Interviewer: The target is the molybdopterin synthase catalytic subunit from Verrucomicrobiota.

Target sequence: MSVGISVSLIDGPLERPRISFPLEGATGVIVEFFGVVRGCERGRSIVALDYEAYRAMAQKELERIAEEVGDRGLCHELVLIHRIGRVPVGEPSLYLRVSAERRGTAFRIAEEVIRRLKTDVPIWKAAVDAEADPKAAETVRESGSSRFRAPS

Starting minibinder: GEEELRRFRREIEELRRELERVERAAAPFPELKEDVRSARKQLGYLEKFLEDISGMPAGGLEAPERQMSRGIEQLREQLEEIEEEARELRRRR

Modelled complex:
Amino acid sequence: MSVGISVSLIDGPLERPRISFPLEGATGVIVEFFGVVRGCERGRSIVALDYEAYRAMAQKELERIAEEVGDRGLCHELVLIHRIGRVPVGEPSLYLRVSAERRGTAFRIAEEVIRRLKTDVPIWKAAVDAEADPKAAETVRESGSSRFRAPS
Amino acid sequence: GEEELRRFRREIEELRRELERVERAAAPFPELKEDVRSARKQLGYLEKFLEDISGMPAGGLEAPERQMSRGIEQLREQLEEIEEEARELRRRR
């Protein structure tokens, strides 16, 4: 049975891909992972990360990683999306979905793909501070102002 | 243009030499093996990217040149981090 692998680099906001149920009868688990830009990079406060890529090679290498890890690890489906361009703090830059028969397989595959993509692809990032992007700074301030609001 | 391509070639050659120094400094420390492998892979991507840019027609190169510059700077930072960690590990021995 062929593995359903989908890899894409996108230039806009990352939206969760739909999951269509029912799944095939042999699939017992779906793992979803979101890599979210944090407000700290190398000990400094930031408001965004700017991602650049050697896009053709990045696509090819991400596909290779997905095939080597996902197909050989026996995943049923693997969806990988990486955002390029400016990603404000609090927004996802990476989405990964792995489906498999059992949870141990799915988690192992997801972890290894994430590890490889952070070291083995030509996607590069740079921190953006508040002076470089005032609009992103406002978003970070708004997102971090209150984590819980009383229901009213 | 052609002047920018020559600059990138010089920078990549400098990074290659720096990688070789860092590899020697990191060799005693298995903890750094993965970091060194990653840096070497990034150098390879930059070399291939330069080849691609060199084959492109003049004009419209601002984005590829920005991308190349970003990759060069990131690899430089990676190498500095590996060398500093190697220095720290050496002090503990």

Designer: All structures and binding outcomes here come from computation, not experiment.

Interviewer: What does changing the binder's Glu18 to Phe, in helix 1, do?

Designer: Predicted binding is essentially unchanged. Neither side chain keeps contact with the target, so the starting design remains our template, the best so far.

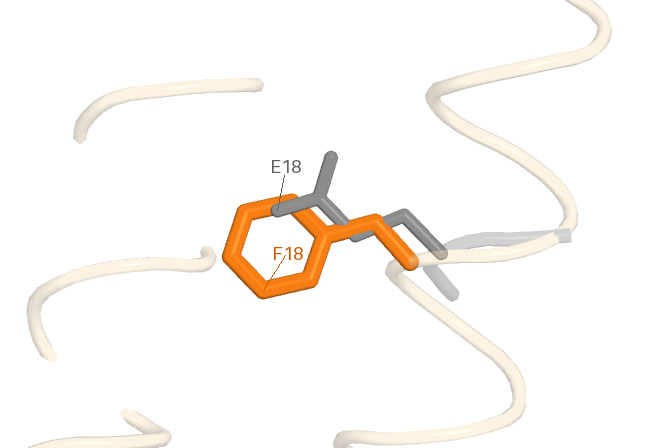
Glu18 to Phe, old side chain gray and new orange, with no target residue (blue elsewhere) near enough to draw. Throughout, dashed lines are the polar contacts of just the one model drawn; the text counts only contacts that most of the models share.

Interviewer: And Phe49 to Ala, in helix 2?

Designer: That mutant is predicted to bind far more weakly. Phe49 rests against the target's Tyr54 and Trp124, whereas Ala only grazes its Met57. A methyl group is probably too small to cover those rings.

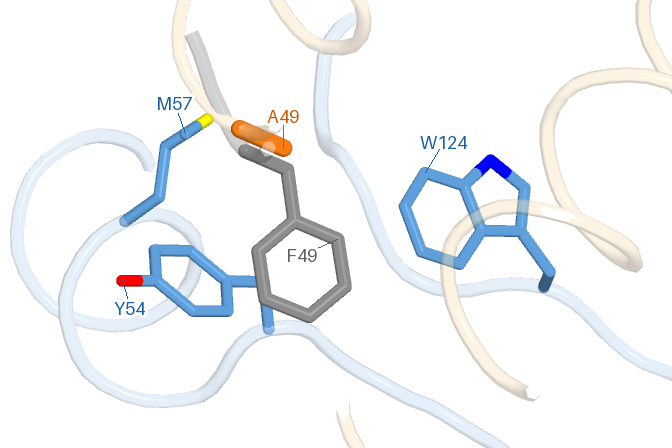
Phe49 to Ala, with target Tyr54, Met57 and Trp124.

Interviewer: What about Asp52 to Leu, in the same helix?

Designer: The predicted effect is negative. Leu still lies against target Tyr54 but cannot make Asp's hydrogen bond to it, suggesting that the polar contact matters.

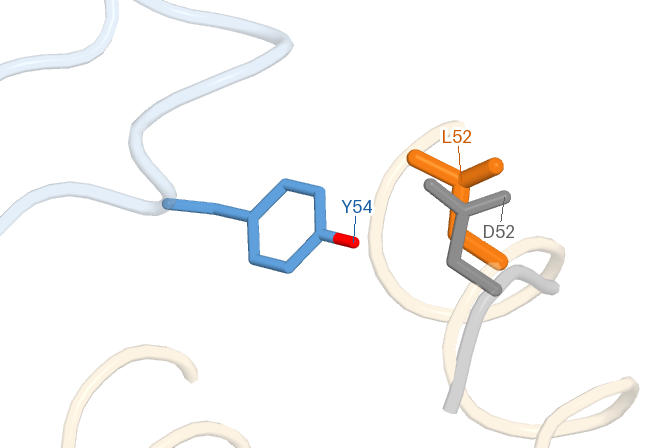
Asp52 to Leu, with target Tyr54.

Interviewer: How does Gln67 to Met fare, in helix 3?

Designer: It is predicted to bind much more weakly. Met keeps Gln's contact with target Glu52 and adds Ala53, while binder Arg70 leaves target Trp124 and forms a salt bridge with Glu52. These shifts don't clearly explain so large a loss.

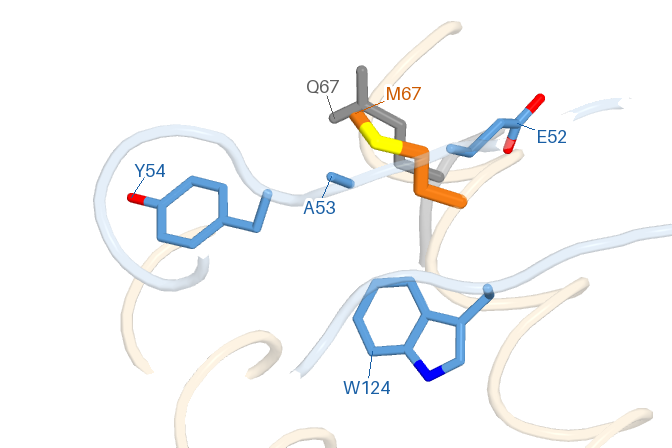
Gln67 to Met, with target Glu52, Ala53, Tyr54 and Trp124.

Interviewer: And Gly71 to Tyr, one turn along?

Designer: The predicted effect is strongly negative. Gly hardly reaches target Trp124; Tyr presses on it and Glu52. However, binder Leu46 and Phe49 lose Trp124, and binder Gln42 loses its hydrogen bond to the target's Val121 backbone. The added bulk seems to displace helix 2.

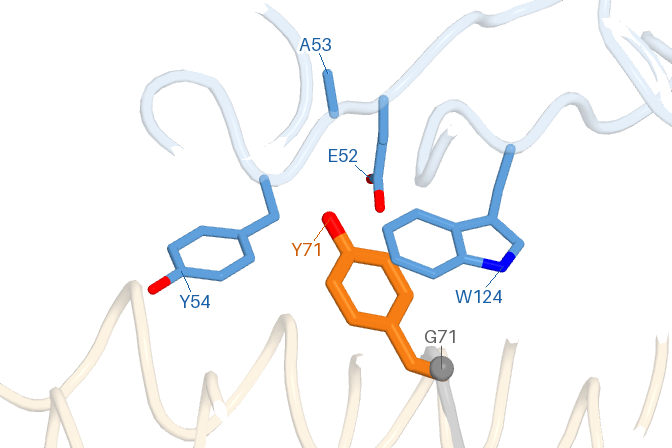
Gly71 to Tyr, the old binder overlaid on the new pose, with target Glu52 and Trp124.

Interviewer: What if Arg37 to Met, in helix 2, accompanies Gln67 to Arg?

Designer: This mutant is predicted to bind more weakly. Met37 gives up a salt bridge to target Asp120, though binder Lys41 gains one. Arg67 pairs with target Glu52 but approaches the target's like-charged Arg55. Either substitution could be responsible.

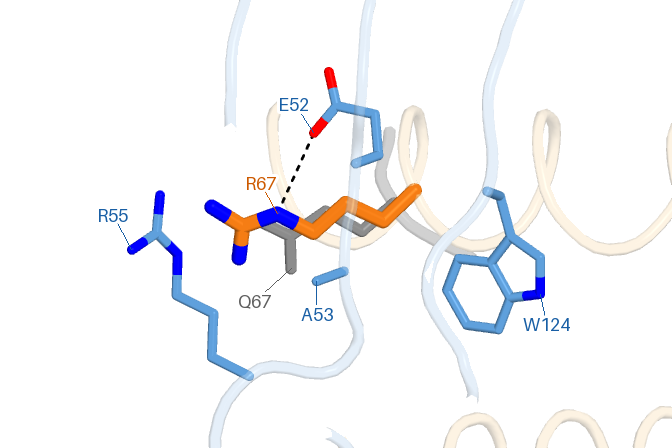
Gln67 to Arg, with target Glu52, Ala53, Arg55 and Trp124.

Interviewer: And Phe49 to Val with Gln74 to Ile, the latter in helix 3?

Designer: Predicted binding is far weaker, and the complex cannot be modelled reliably. Val shrinks the side chain facing target Tyr54 and Trp124, while Ile cannot make Gln74's hydrogen bond to the target's Lys125 backbone. Both may contribute.

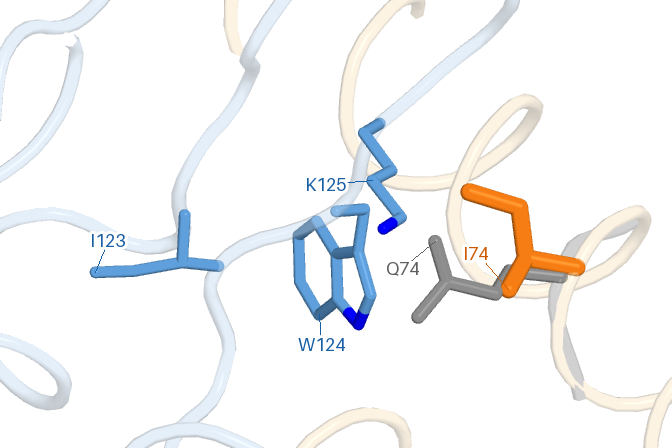
Gln74 to Ile, overlaid on the earlier pose, with target Ile123, Trp124 and Lys125.

Interviewer: What about Phe49 to Leu with helix 3's Arg70 to Met?

Designer: This mutant is predicted to bind more tightly and becomes the template. Leu49 retains target Tyr54 and Trp124. Met70 keeps Arg's contacts with target Glu52, Trp124 and Ala126 and adds Lys125, while binder Gln67 gains target Ala53. A flexible, nonpolar chain may suit this strand surface, but neither substitution can be credited alone.

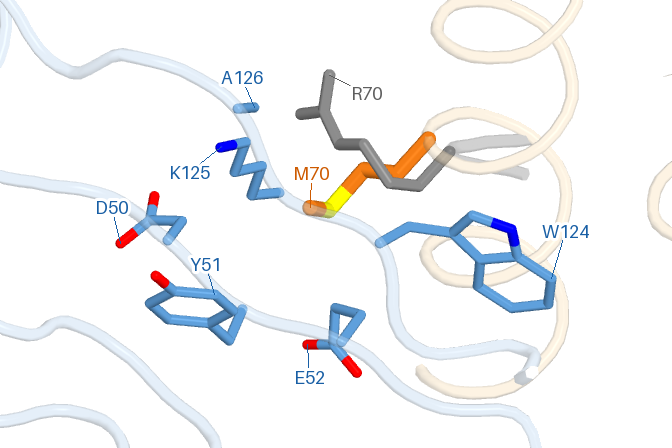
Arg70 to Met, with target Glu52, Trp124, Lys125 and Ala126.

Interviewer: How about helix 2's Tyr45 to Ile, with Gly71 to Trp?

Designer: The predicted effect is sharply negative, with no dependable placement of the binder. Tyr45 ordinarily touches target Met57, Glu61, Asp120, Val121 and Pro122, and hydrogen-bonds to the Asp120 backbone. Losing that ring, crowding position 71, or both could explain it.

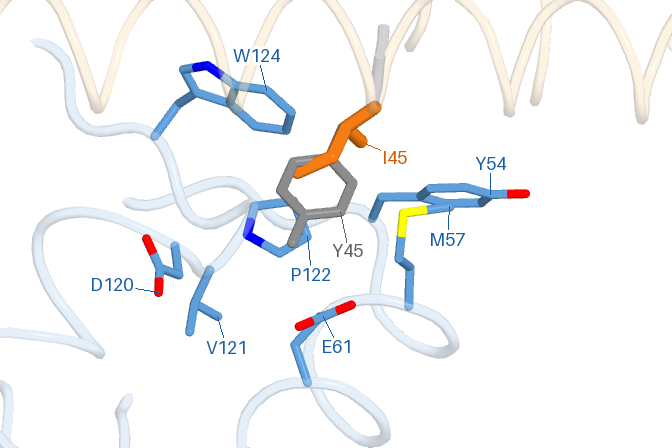
Tyr45 to Ile, with target Met57, Glu61, Asp120, Val121 and Pro122.

Interviewer: And Lys48 to Phe with Leu49 to Phe, both in helix 2?

Designer: Predicted binding stays about level, so the template stands. Both positions still touch target Tyr54, and 49 keeps Trp124. Aromatic rings here offer no evident advantage.

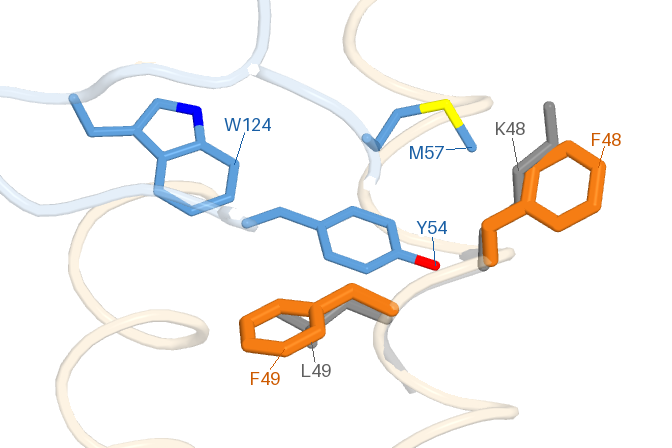
Lys48 to Phe and Leu49 to Phe, with target Tyr54, Met57 and Trp124.

Interviewer: What does Lys41 to Leu do, also in helix 2?

Designer: Its predicted effect is positive, and it joins the template. Both side chains lie against target Asp120, but Lys also sits near the target's Arg64. Leu probably relieves that repulsion while preserving the packing.

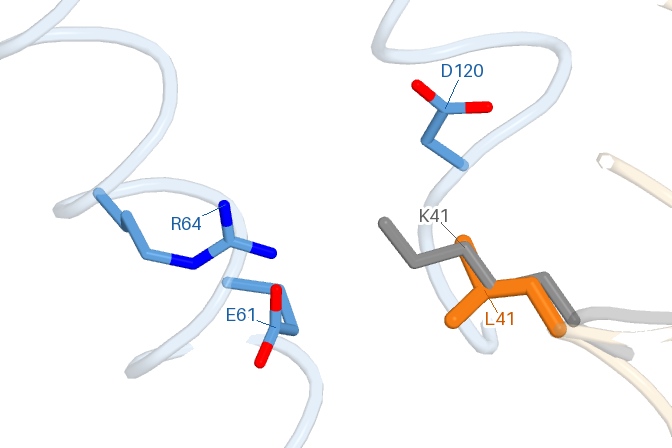
Lys41 to Leu, with target Glu61, Arg64 and Asp120.

Interviewer: And Tyr45 to Leu?

Designer: It is predicted to bind far more weakly. Leu holds target Val121 and Pro122 but loses Met57, Glu61 and Asp120, including the backbone hydrogen bond. Hydrophobicity alone apparently cannot replace Tyr's reach and hydroxyl.

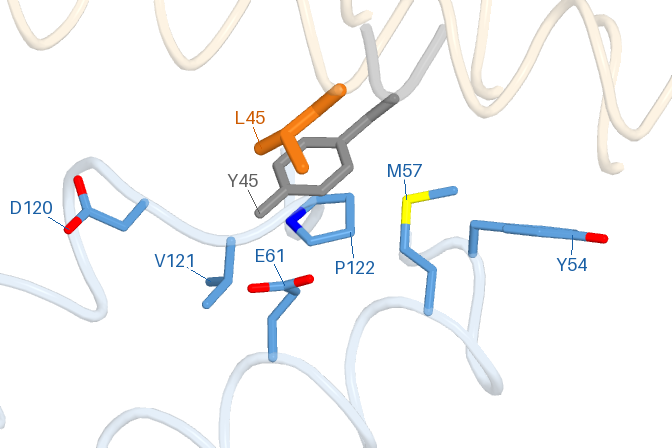
Tyr45 to Leu, with target Met57, Glu61, Asp120, Val121 and Pro122.

Interviewer: What about Lys48 to Ala?

Designer: The predicted effect is neutral, and the template keeps Lys. Even Ala touches target Tyr54, so a long side chain seems dispensable here.

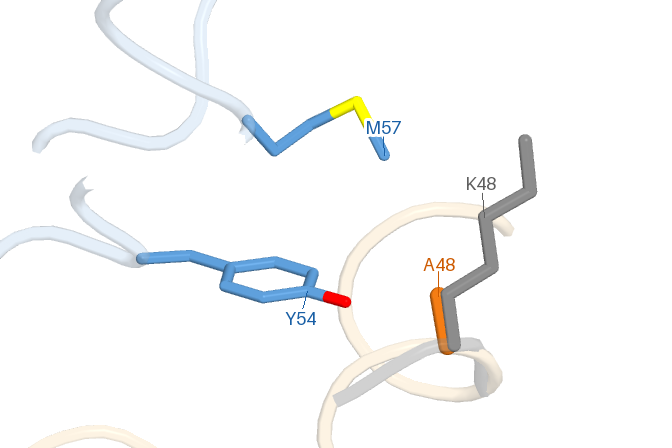
Lys48 to Ala, with target Tyr54 and Met57.

Interviewer: How does Gln74 to Asn fare?

Designer: It is predicted to bind more tightly, giving a new template. Like Gln, Asn rests on target Trp124 and hydrogen-bonds to the Lys125 backbone. The unchanged contacts don't explain the gain, though a shorter amide may fit more comfortably.

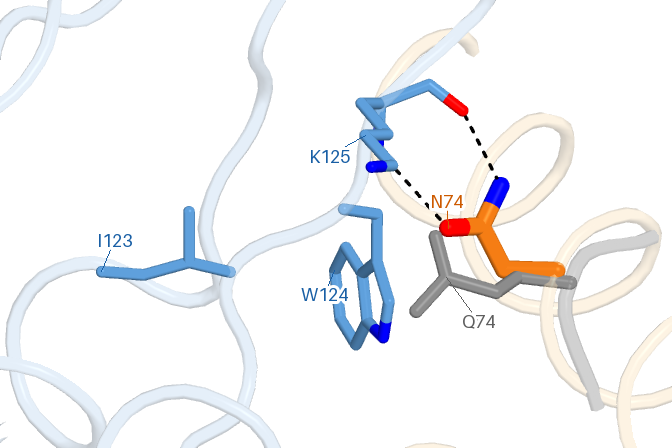
Gln74 to Asn, with target Ile123, Trp124 and Lys125.

Interviewer: And Tyr45 to Glu?

Designer: Much weaker binding is predicted, and no trustworthy arrangement emerges. Glu removes the broadly packed ring and would put negative charge near target Glu61 and Asp120, which probably repel it.

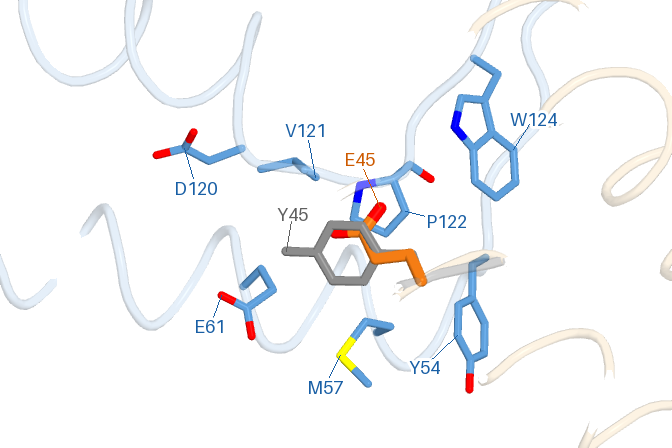
Tyr45 to Glu, overlaid on the earlier pose, with target Met57, Glu61, Asp120 and Pro122.

Interviewer: What about helix 2's Leu46 to Arg, with Met70 to Tyr?

Designer: The predicted effect is strongly negative. Arg46 still touches target Trp124, but brings charge to a nonpolar contact. Tyr70 gains a hydrogen bond to target Asp50 while losing Trp124 and Lys125. Either substitution might spoil the packing around Trp124.

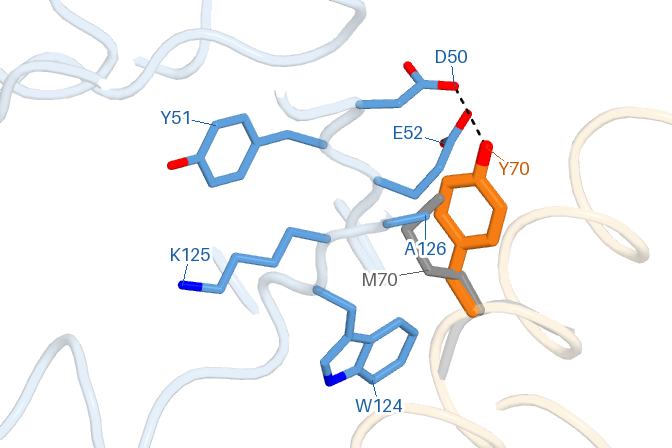
Met70 to Tyr, with target Asp50, Glu52, Trp124, Lys125 and Ala126.

Interviewer: And Met70 to Val with Asn74 to Ile?

Designer: That mutant is predicted to bind far more weakly. Val70 keeps target Glu52 and Trp124 but loses Asp50, Lys125 and Ala126, and Ile74 lacks the Lys125 backbone hydrogen bond. Binder Leu49 also loses Trp124. Shorter reach and lost polarity may both matter.

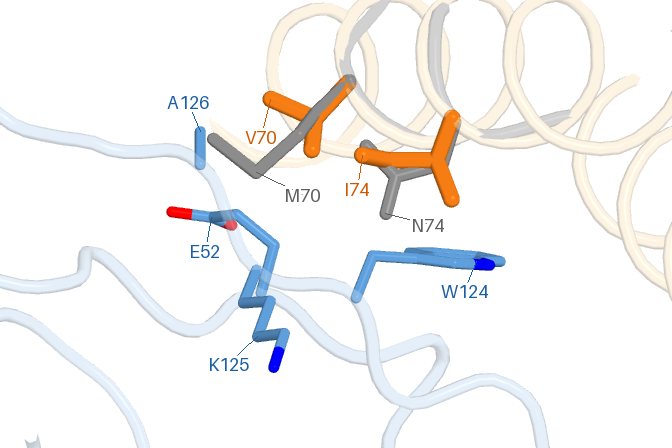
Met70 to Val and Asn74 to Ile, the old binder overlaid on the new pose, with target Glu52, Trp124, Lys125 and Ala126.

Interviewer: Which design is best overall?

Designer: The template carrying Lys41 to Leu, Phe49 to Leu, Arg70 to Met and Gln74 to Asn, which is predicted to bind far more tightly than the starting design.

Its sequence: GEEELRRFRREIEELRRELERVERAAAPFPELKEDVRSARLQLGYLEKLLEDISGMPAGGLEAPERQMSMGIENLREQLEEIEEEARELRRRR

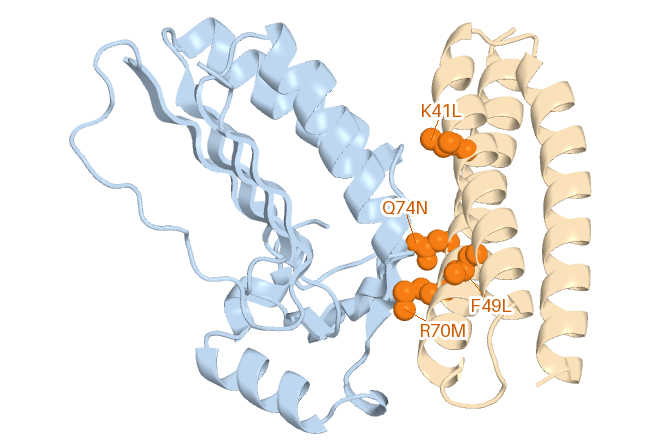
The final complex, target pale blue and binder pale orange, with substituted side chains as orange spheres.

Interviewer: What does this target want from a binder?

Designer: The predictions favor helices 2 and 3 fitting closely around the target's Trp124 and Tyr54. On the binder, that means Leu46, a sizeable hydrophobic residue such as Leu or Phe at 49, and probably flexible Met at 70. Tyr45 spans a target helix and loop, and no replacement tried matches it.

They also favor Asp52 hydrogen-bonding to target Tyr54, Asn74 reaching the target's Lys125 backbone, and uncharged Leu41 near target Arg64. Binder positions 18 and 48 appear tolerant. The things to avoid are a tiny residue at 49, bulk at 71, Met at 67, smaller or acidic residues at 45, and nonpolar replacements for those hydrogen-bonding side chains.